A surface that mixes exposed hydrophobic side chains with charges of both signs asks a binder to cover the nonpolar patches without leaving nearby polar groups unpaired. The site considered here, on a DUF952 domain-containing protein, posed that problem to an antibody Fv across helices, strands and loops. All structures and outcomes described below were computed predictions, and none was measured experimentally.

Target sequence: MDKNIIFHITTAKDWQNALKKGRYSAASLDSEGFIHSSTAEQVTDTANRFFSGQKDLVLLCIDASAIRAPLKYEAPLNHHHANPKETGLYPHIYGVIHLDEVVEVLNFPHDEDELFRLDNIKGITKHL

Starting Fv: VH: EVQLQQSGPELVKPGASVKMSCKASGYTFTEFSMHWVKQKPGQGLEWIGYIDPEDGYTKYNEKFKGKATLTSDKSSSTAYMELSSLTSEDSAVYYCARGGTLDYWGQGTLVTVSA VL: DIVMTQSPATLSVTPGDRVSLSCRASQSILGFLHWYRQKSHESPRLLIKYADERDSGIPSRFSGSGSGSDFTLSINSVEPEDVGVYYCQNAVLSPTTFGSGTKLEIK

Folding the sequences together gives this model.
Amino acid sequence: MDKNIIFHITTAKDWQNALKKGRYSAASLDSEGFIHSSTAEQVTDTANRFFSGQKDLVLLCIDASAIRAPLKYEAPLNHHHANPKETGLYPHIYGVIHLDEVVEVLNFPHDEDELFRLDNIKGITKHL
Amino acid sequence: EVQLQQSGPELVKPGASVKMSCKASGYTFTEFSMHWVKQKPGQGLEWIGYIDPEDGYTKYNEKFKGKATLTSDKSSSTAYMELSSLTSEDSAVYYCARGGTLDYWGQGTLVTVSA
Amino acid sequence: DIVMTQSPATLSVTPGDRVSLSCRASQSILGFLHWYRQKSHESPRLLIKYADERDSGIPSRFSGSGSGSDFTLSINSVEPEDVGVYYCQNAVLSPTTFGSGTKLEIK
Repeated sequence: MDKNIIFHITTAKDWQNALKKGRYSAASLDSEGFIHSSTAEQVTDTANRFFSGQKDLVLLCIDASAIRAPLKYEAPLNHHHANPKETGLYPHIYGVIHLDEVVEVLNFPHDEDELFRLDNIKGITKHL
Repeated sequence: EVQLQQSGPELVKPGASVKMSCKASGYTFTEFSMHWVKQKPGQGLEWIGYIDPEDGYTKYNEKFKGKATLTSDKSSSTAYMELSSLTSEDSAVYYCARGGTLDYWGQGTLVTVSA
Repeated sequence: DIVMTQSPATLSVTPGDRVSLSCRASQSILGFLHWYRQKSHESPRLLIKYADERDSGIPSRFSGSGSGSDFTLSINSVEPEDVGVYYCQNAVLSPTTFGSGTKLEIK
């Protein structure tokens, strides 16, 4: 079974809280039933659409083959508002993420234009 | 005030098992993971693993898989570690420490394995 | 596993000296590094969390700096009570790891 890395965007503070508790959860798990994640091809668009202007973001690099919760690739929940170029399925994690399922935590800075780009993420290449 | 009170010292023979406790007070037990750390006399700190008291999830340092077993009891706010198949290499002080920043440590449990 | 390398192994100083203790991670741990001091026959005590935040009750002579893979604990003016072993810890991922320690002694 091949290793697959999927990505979750969060804050350094949220990751600190996960380390405190021994598990990671996001608000979407309570409100939507799953934690949002992205493939490498999806992550910058997700960041620019939903995290524009936010600072102190980190990228959780998650081993999809190691996740204990159900992982489903599904269309966006609100697909009738979807970008016409957005036709892919997104990985949705139906449960908490355990700390050992995260293989790396990377800074996710935006550039001077407040845009997120993969090229700005030091250490990302080995996960692509 | 947060306190972690560990069980007393153990003198045991090779091949036996020992189970030690770490009773937490002064905070909500299930909101913090509990870590265990080994320190041989005159040596450094070695991380054993942690338990999430909320759901019982455990993660071990590979070195301690099969040696240490972590459990907890929500109703008594107590974490436990059992060490099995003891050898002289297991003679050490064992600490529990509250997760996140390891901001509170128990006083340690001395285990001495003697033939 | 992330390897934490501390230097020097032993540091002998006179009270009032300014000292710096080094901790290097084998890969980036961002700012997720903690420092502990262990006095003889005591449990470790958290000094600095997240590279540069003093824990409650820690004297201002202690400070931390660094990010990524290179970190420093500084003691502005060493006091006799500061004798002990200082450990750094990678806290970015599980499994977590400790450095081998720096022993601080008074001459």

Residues were numbered sequentially along each chain rather than by an antibody convention. Each mutant was made from, and compared with, the best design up to that point, termed the reference. The starting Fv was the first reference.

The mutant with heavy-chain Tyr50 to Glu and light-chain Tyr50 to Asp was predicted to underperform the reference. The heavy-chain tyrosine had hydrogen-bonded to the backbone of target Gly22 and rested against Gly22 and Leu99, whereas glutamate held no steady contact. The light-chain aspartate still met target Gln16. Elsewhere, heavy-chain Thr30 gained a backbone hydrogen bond to target Arg23 and heavy-chain Thr101 met target Lys20, but light-chain Lys49 brought a like charge close to Lys20. Lost aromatic packing and this repulsion may both have contributed, and neither replacement was kept.

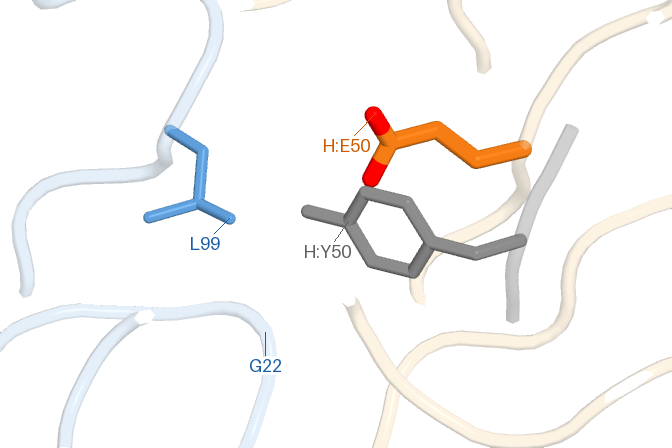
Heavy-chain Tyr50 to Glu beside target Gly22 and Leu99, with the old side chain in gray, the new one in orange and target residues in blue. Only one of the repeated predictions is pictured each time, with dashes for its possible hydrogen bonds; the description keeps to bonds found in a majority of the models.

The computed effect of light-chain Glu53 to Gly and Val92 to Ile on binding was an improvement, and this mutant became the reference. Like valine, isoleucine hydrogen-bonded through its backbone to target Trp15 and lay against target Val105. Light-chain position 53 had no stable target contact in either form. The extra carbon at position 92 may have covered the hydrophobic patch more fully, but the unchanged contacts did not explain the gain or single out either replacement.

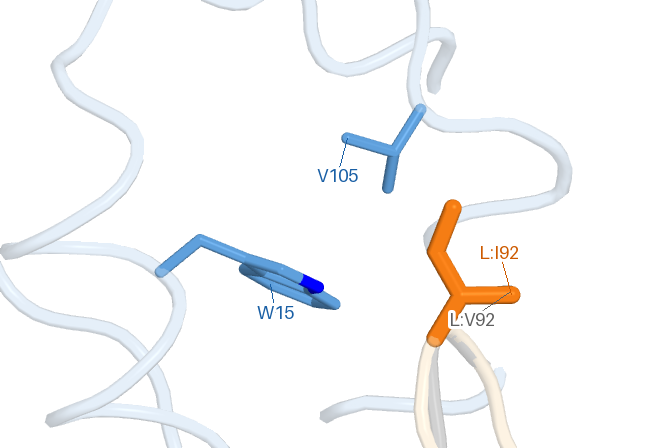
Light-chain Val92 to Ile beside target Trp15 and Val105.

Light-chain Tyr50 to Leu and Leu93 to Lys greatly weakened predicted binding and were discarded. In the reference, the tyrosine had lain against target Gln16 and the leucine along target Val102, Val103 and Glu104. The mutant could not be placed reliably on the target, so its contacts were unknown. Lysine might in principle have paired with Glu104, and the loss could equally have come from removing the aromatic ring beside Gln16.

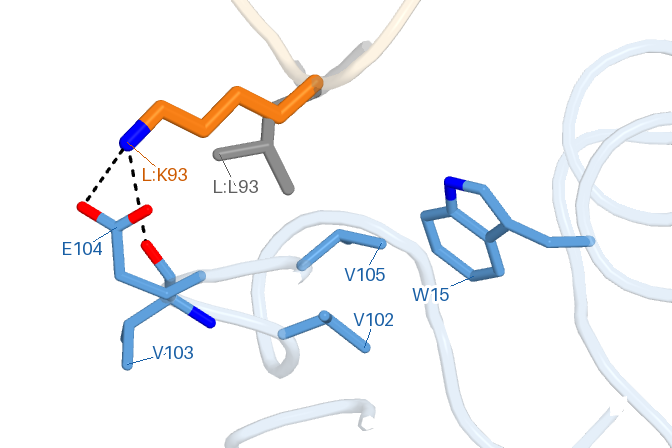
Light-chain Leu93 to Lys beside target Trp15 and Val102 through Val105.

The binder with heavy-chain Gly100 to Ala and light-chain Leu30 to Ile fell far short of the reference in the predictions. The glycine had only grazed target Leu19 and Lys20, while the leucine had rested on target Asn107. No dependable complex emerged, and the reference stood. Both replacements were chemically modest, but alanine restricts the backbone conformations open to glycine, and isoleucine moves a branch next to the main chain. Either could have disturbed a binding loop.

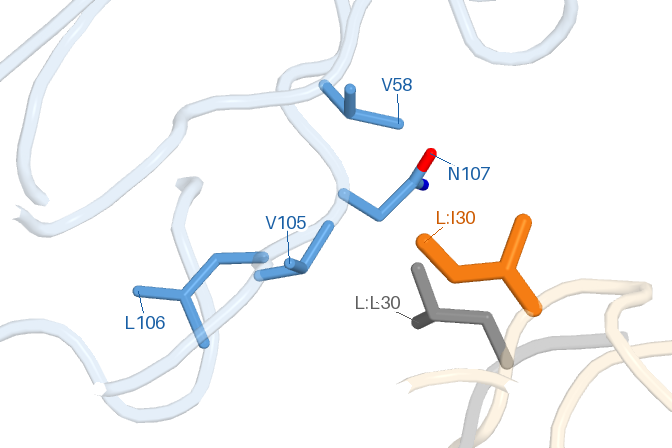
Light-chain Leu30 to Ile beside target Val58, Val105, Leu106 and Asn107.

The modelled effect of heavy-chain Ser33 to Trp, Asp52 to Glu and Glu54 to Val was a large reduction in binding, and all were dropped. The serine had hydrogen-bonded to the backbone of target Lys20 through both its main chain and its hydroxyl. Both acidic residues had lain against target Arg23, the aspartate forming a salt bridge. With the mutant's binding mode unresolved, the causes could only be inferred: an indole may have been too bulky for so close an approach, and the acidic setting of Arg23 may have been disrupted.

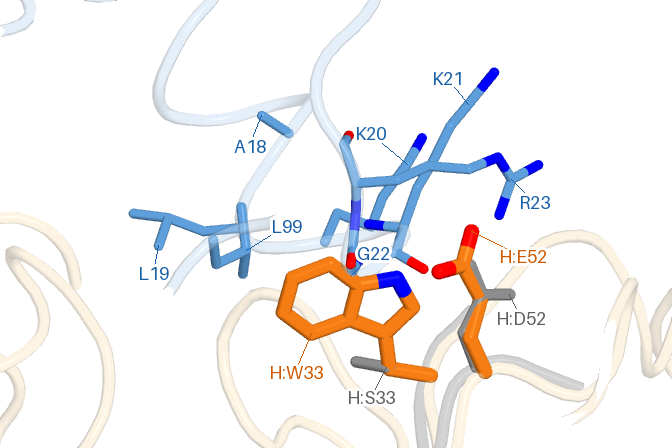
Heavy-chain Ser33 to Trp and Asp52 to Glu, superimposed on the reference pose, beside target Ala18 through Arg23 and Leu99.

Heavy-chain Phe32 to Leu, together with light-chain Leu30 to Gly and Leu93 to Phe, was predicted to weaken binding severely. The original phenylalanine had contacted target Lys20, light-chain Leu30 had met target Asn107, and light-chain Leu93 had covered target Val102 through Glu104. The mutant had no well-defined position on the target and was not retained. Reshaping these separate patches at once probably spoiled the fit, although the share of each replacement was unknown.

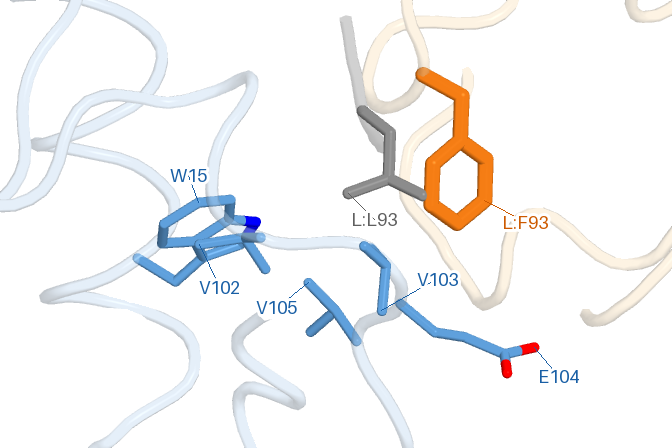
Light-chain Leu93 to Phe beside target Trp15 and Val102 through Val105.

The mutant with heavy-chain Glu31 to Asp, Phe32 to Tyr and Tyr57 to His was predicted to outbind the reference and took its place. Aspartate, like glutamate, only brushed target Lys20 and Lys21, and the new tyrosine kept an aromatic ring against Lys20. Histidine preserved the packing against target Arg68 and His98 and the hydrogen bond to target Asp100, but not the hydrogen bond to Arg68. Heavy-chain Tyr50 also lost its hydrogen bond and packing with target Gly22. The contacts therefore did not account for the improvement.

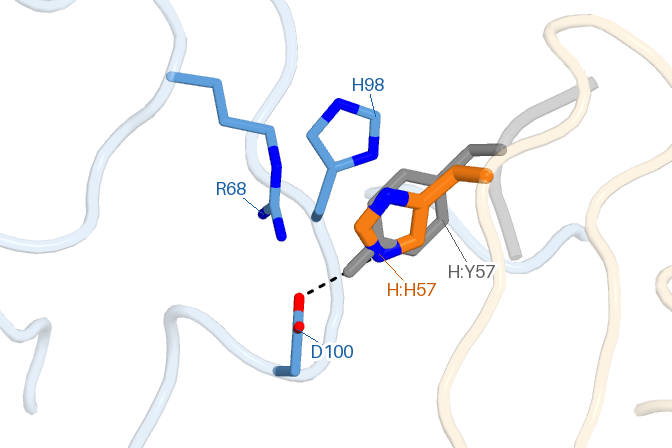
Heavy-chain Tyr57 to His beside target Arg68, His98 and Asp100.

Judged against this reference, the computed effect of heavy-chain Tyr32 to Gln and Tyr50 to Ile with light-chain Ala91 to Ile was a reduction in binding. Glutamine still lay against target Lys20, but heavy-chain Ile50 scarcely reached target Leu99, on which the tyrosine had rested. Light-chain position 91 remained at the fringe of target Leu19. Light-chain Gln27 gained a hydrogen bond to target Glu104, and light-chain Phe32 gained contact with target Ala12. These gains apparently did not offset the loss of the heavy-chain aromatic rings, and the mutant was set aside.

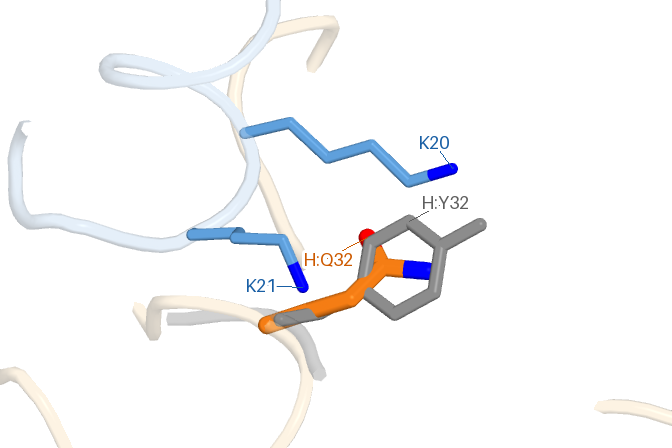
Heavy-chain Tyr32 to Gln beside target Lys20 and Lys21.

Heavy-chain Tyr32 to His and Tyr50 to Val, combined with light-chain Tyr50 to Arg, sharply weakened modelled binding and were not kept. These tyrosines had contacted target Lys20, Leu99 and Gln16, respectively, and no trustworthy arrangement was found without them. The result was consistent with a need for broad aromatic faces at one or more of these positions, although none was tested alone.

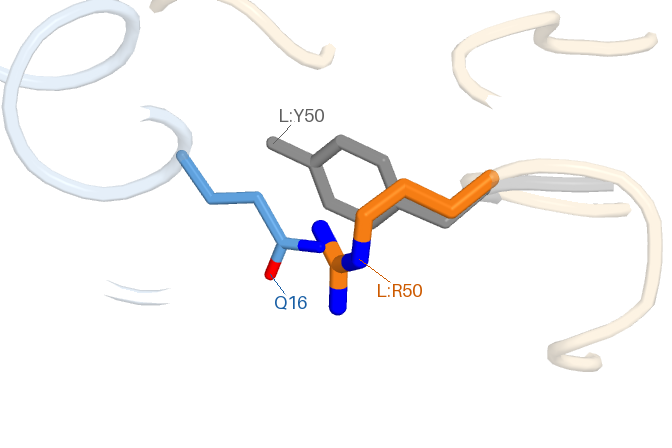
Light-chain Tyr50 to Arg, superimposed on the reference pose, beside target Gln16.

The binder with heavy-chain Ser33 to Trp and light-chain Gln27 to Asn and Phe32 to Tyr was predicted to underperform the reference by a wide margin. The serine had bonded to the backbone of target Lys20, the glutamine had lightly touched target Glu104, and the phenylalanine had covered target Trp15, Gln16 and Leu19. The mutant could not be positioned with confidence and was discarded. A second large loss involving tryptophan at heavy-chain position 33 suggested crowding, though adding a hydroxyl near Trp15 and Leu19 could also have been costly.

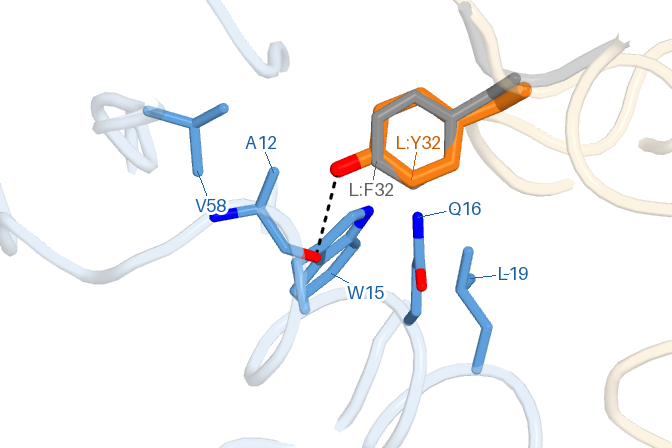
Light-chain Phe32 to Tyr beside target Ala12, Trp15, Gln16, Leu19 and Val58.

The predicted effect of heavy-chain Thr101 to Asp and light-chain Leu93 to Arg was an improvement in binding, and both entered the reference. Leucine had lain along target Val102 through Val105. Arginine packed against only Val103 and Glu104, but added a hydrogen bond to the Val103 backbone and a salt bridge with Glu104. Heavy-chain position 101 made no steady contact before or after. Heavy-chain Ser33 gained a main-chain hydrogen bond with target Lys21, and light-chain Gln27 gained a hydrogen bond to target Glu104. A guanidinium group can engage a carbonyl and a carboxylate together, which plausibly suited this strand. Its advantage over the earlier lysine remained uncertain, because each came with another replacement.

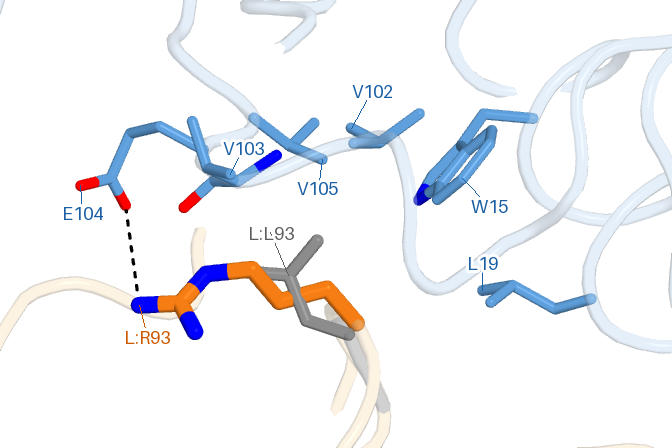
Light-chain Leu93 to Arg beside target Trp15, Leu19 and Val102 through Val105.

Heavy-chain Pro53 to Thr and Asp55 to Leu left predicted binding essentially unchanged, so the reference was retained. Neither residue at position 53 engaged the target steadily. The aspartate had skimmed target His98, whereas leucine settled against target Arg23. Heavy-chain Tyr50 regained contact with target Gly22, but heavy-chain Thr30 lost its backbone hydrogen bond to Arg23, and these changes may have roughly cancelled.

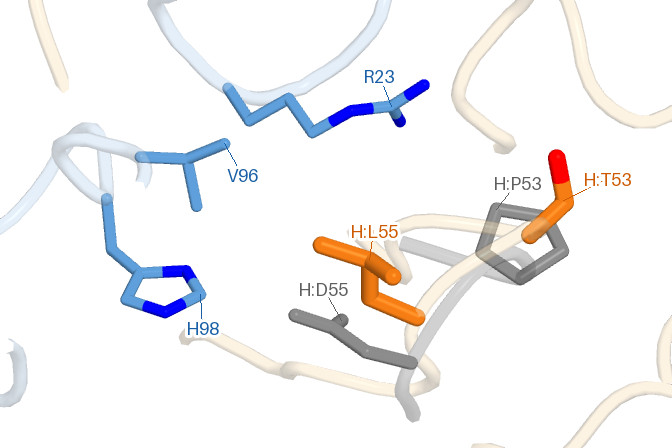
Heavy-chain Asp55 to Leu and Pro53 to Thr beside target Arg23, Val96 and His98.

The mutant with light-chain Leu30 to Tyr and Ile92 to Arg was computed to bind far less well than the reference and was dropped. The leucine had contacted target Asn107, while the isoleucine had covered target Val105 and bonded through its backbone to target Trp15. No reliable geometry was obtained for the mutant. A charge beside Val105 would be expected to be unfavorable, and tyrosine may have fitted poorly in the space occupied by leucine.

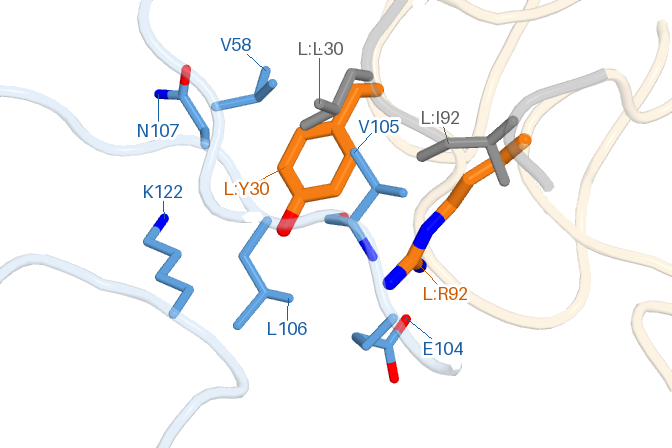
Light-chain Leu30 to Tyr and Ile92 to Arg, superimposed on the reference pose, beside target Val58, Glu104 through Asn107 and Lys122.

The modelled effect of heavy-chain Ser33 to Ala and Asp55 to Leu with light-chain Ser94 to Val was an improvement in binding, and all were adopted. Alanine gave up the hydroxyl's hydrogen bond but kept the main-chain bonds with target Lys20 and Lys21, suggesting that small size mattered more than polarity there. Leucine again met target Arg23, and heavy-chain Tyr50 again reached target Gly22. Valine packed against target Leu99 and Asp100, where serine had only grazed Leu99. Since the leucine had also appeared in a neutral mutant, alanine or valine seemed the likelier source of the gain, but neither was isolated.

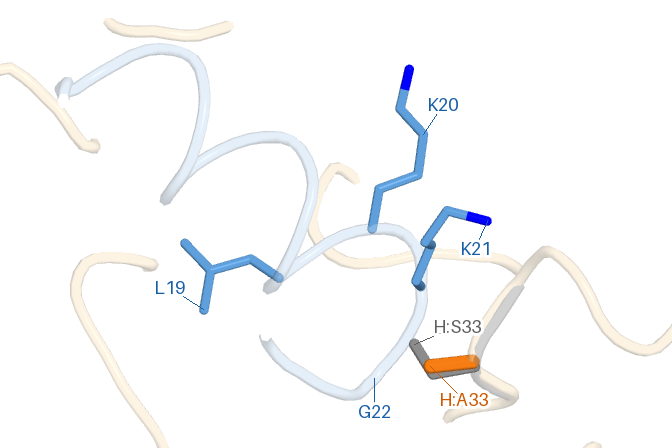
Heavy-chain Ser33 to Ala beside target Leu19, Lys20, Lys21 and Gly22.

This mutant was the best design overall, with a confidently modelled interface and predicted binding far better than that of the starting Fv. It carried heavy-chain Asp31, Tyr32, Ala33, Leu55, His57 and Asp101, and light-chain Gly53, Ile92, Arg93 and Val94.

Final Fv: VH: EVQLQQSGPELVKPGASVKMSCKASGYTFTDYAMHWVKQKPGQGLEWIGYIDPELGHTKYNEKFKGKATLTSDKSSSTAYMELSSLTSEDSAVYYCARGGDLDYWGQGTLVTVSA VL: DIVMTQSPATLSVTPGDRVSLSCRASQSILGFLHWYRQKSHESPRLLIKYADGRDSGIPSRFSGSGSGSDFTLSINSVEPEDVGVYYCQNAIRVPTTFGSGTKLEIK

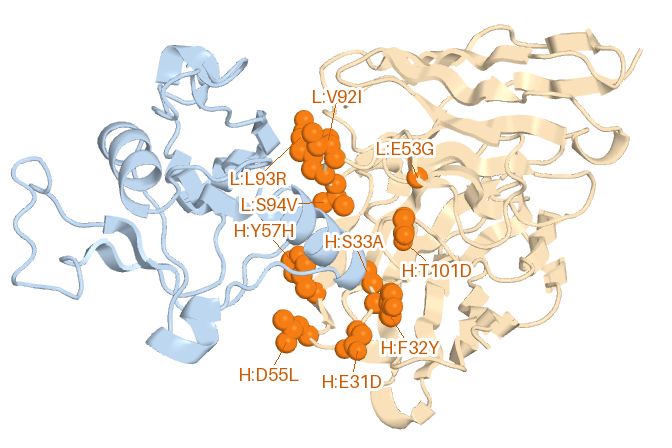
The whole final complex, with the target in pale blue, the binder in pale orange and side chains that differ from the start as orange spheres.

Taken together, the predictions favored a close backbone approach to target Leu19, Lys20 and Lys21, made by a small residue at heavy-chain position 33 and by heavy-chain Gly100. Around it they favored Tyr or Phe at heavy-chain position 32 against target Lys20, heavy-chain Tyr50 against target Gly22 and Leu99, and light-chain Phe32 and Tyr50 on the helix bearing target Gln16. Aliphatic side chains suited light-chain positions 30, 92 and 94, facing target Asn107, Val105 and Leu99, respectively. Target charges found polar partners: Lys21 and Arg23 paired with heavy-chain Asp31 and Asp52, Asp100 with heavy-chain His57, and Glu104 with light-chain Arg93 and Gln27.

The predictions disfavored mutants that placed tryptophan at heavy-chain position 33, removed either Tyr50 or the six-membered ring at heavy-chain position 32, replaced light-chain Leu30, or put arginine at light-chain position 92. Because every mutant combined replacements, these preferences were inferences, best supported where the same position recurred in several mutants.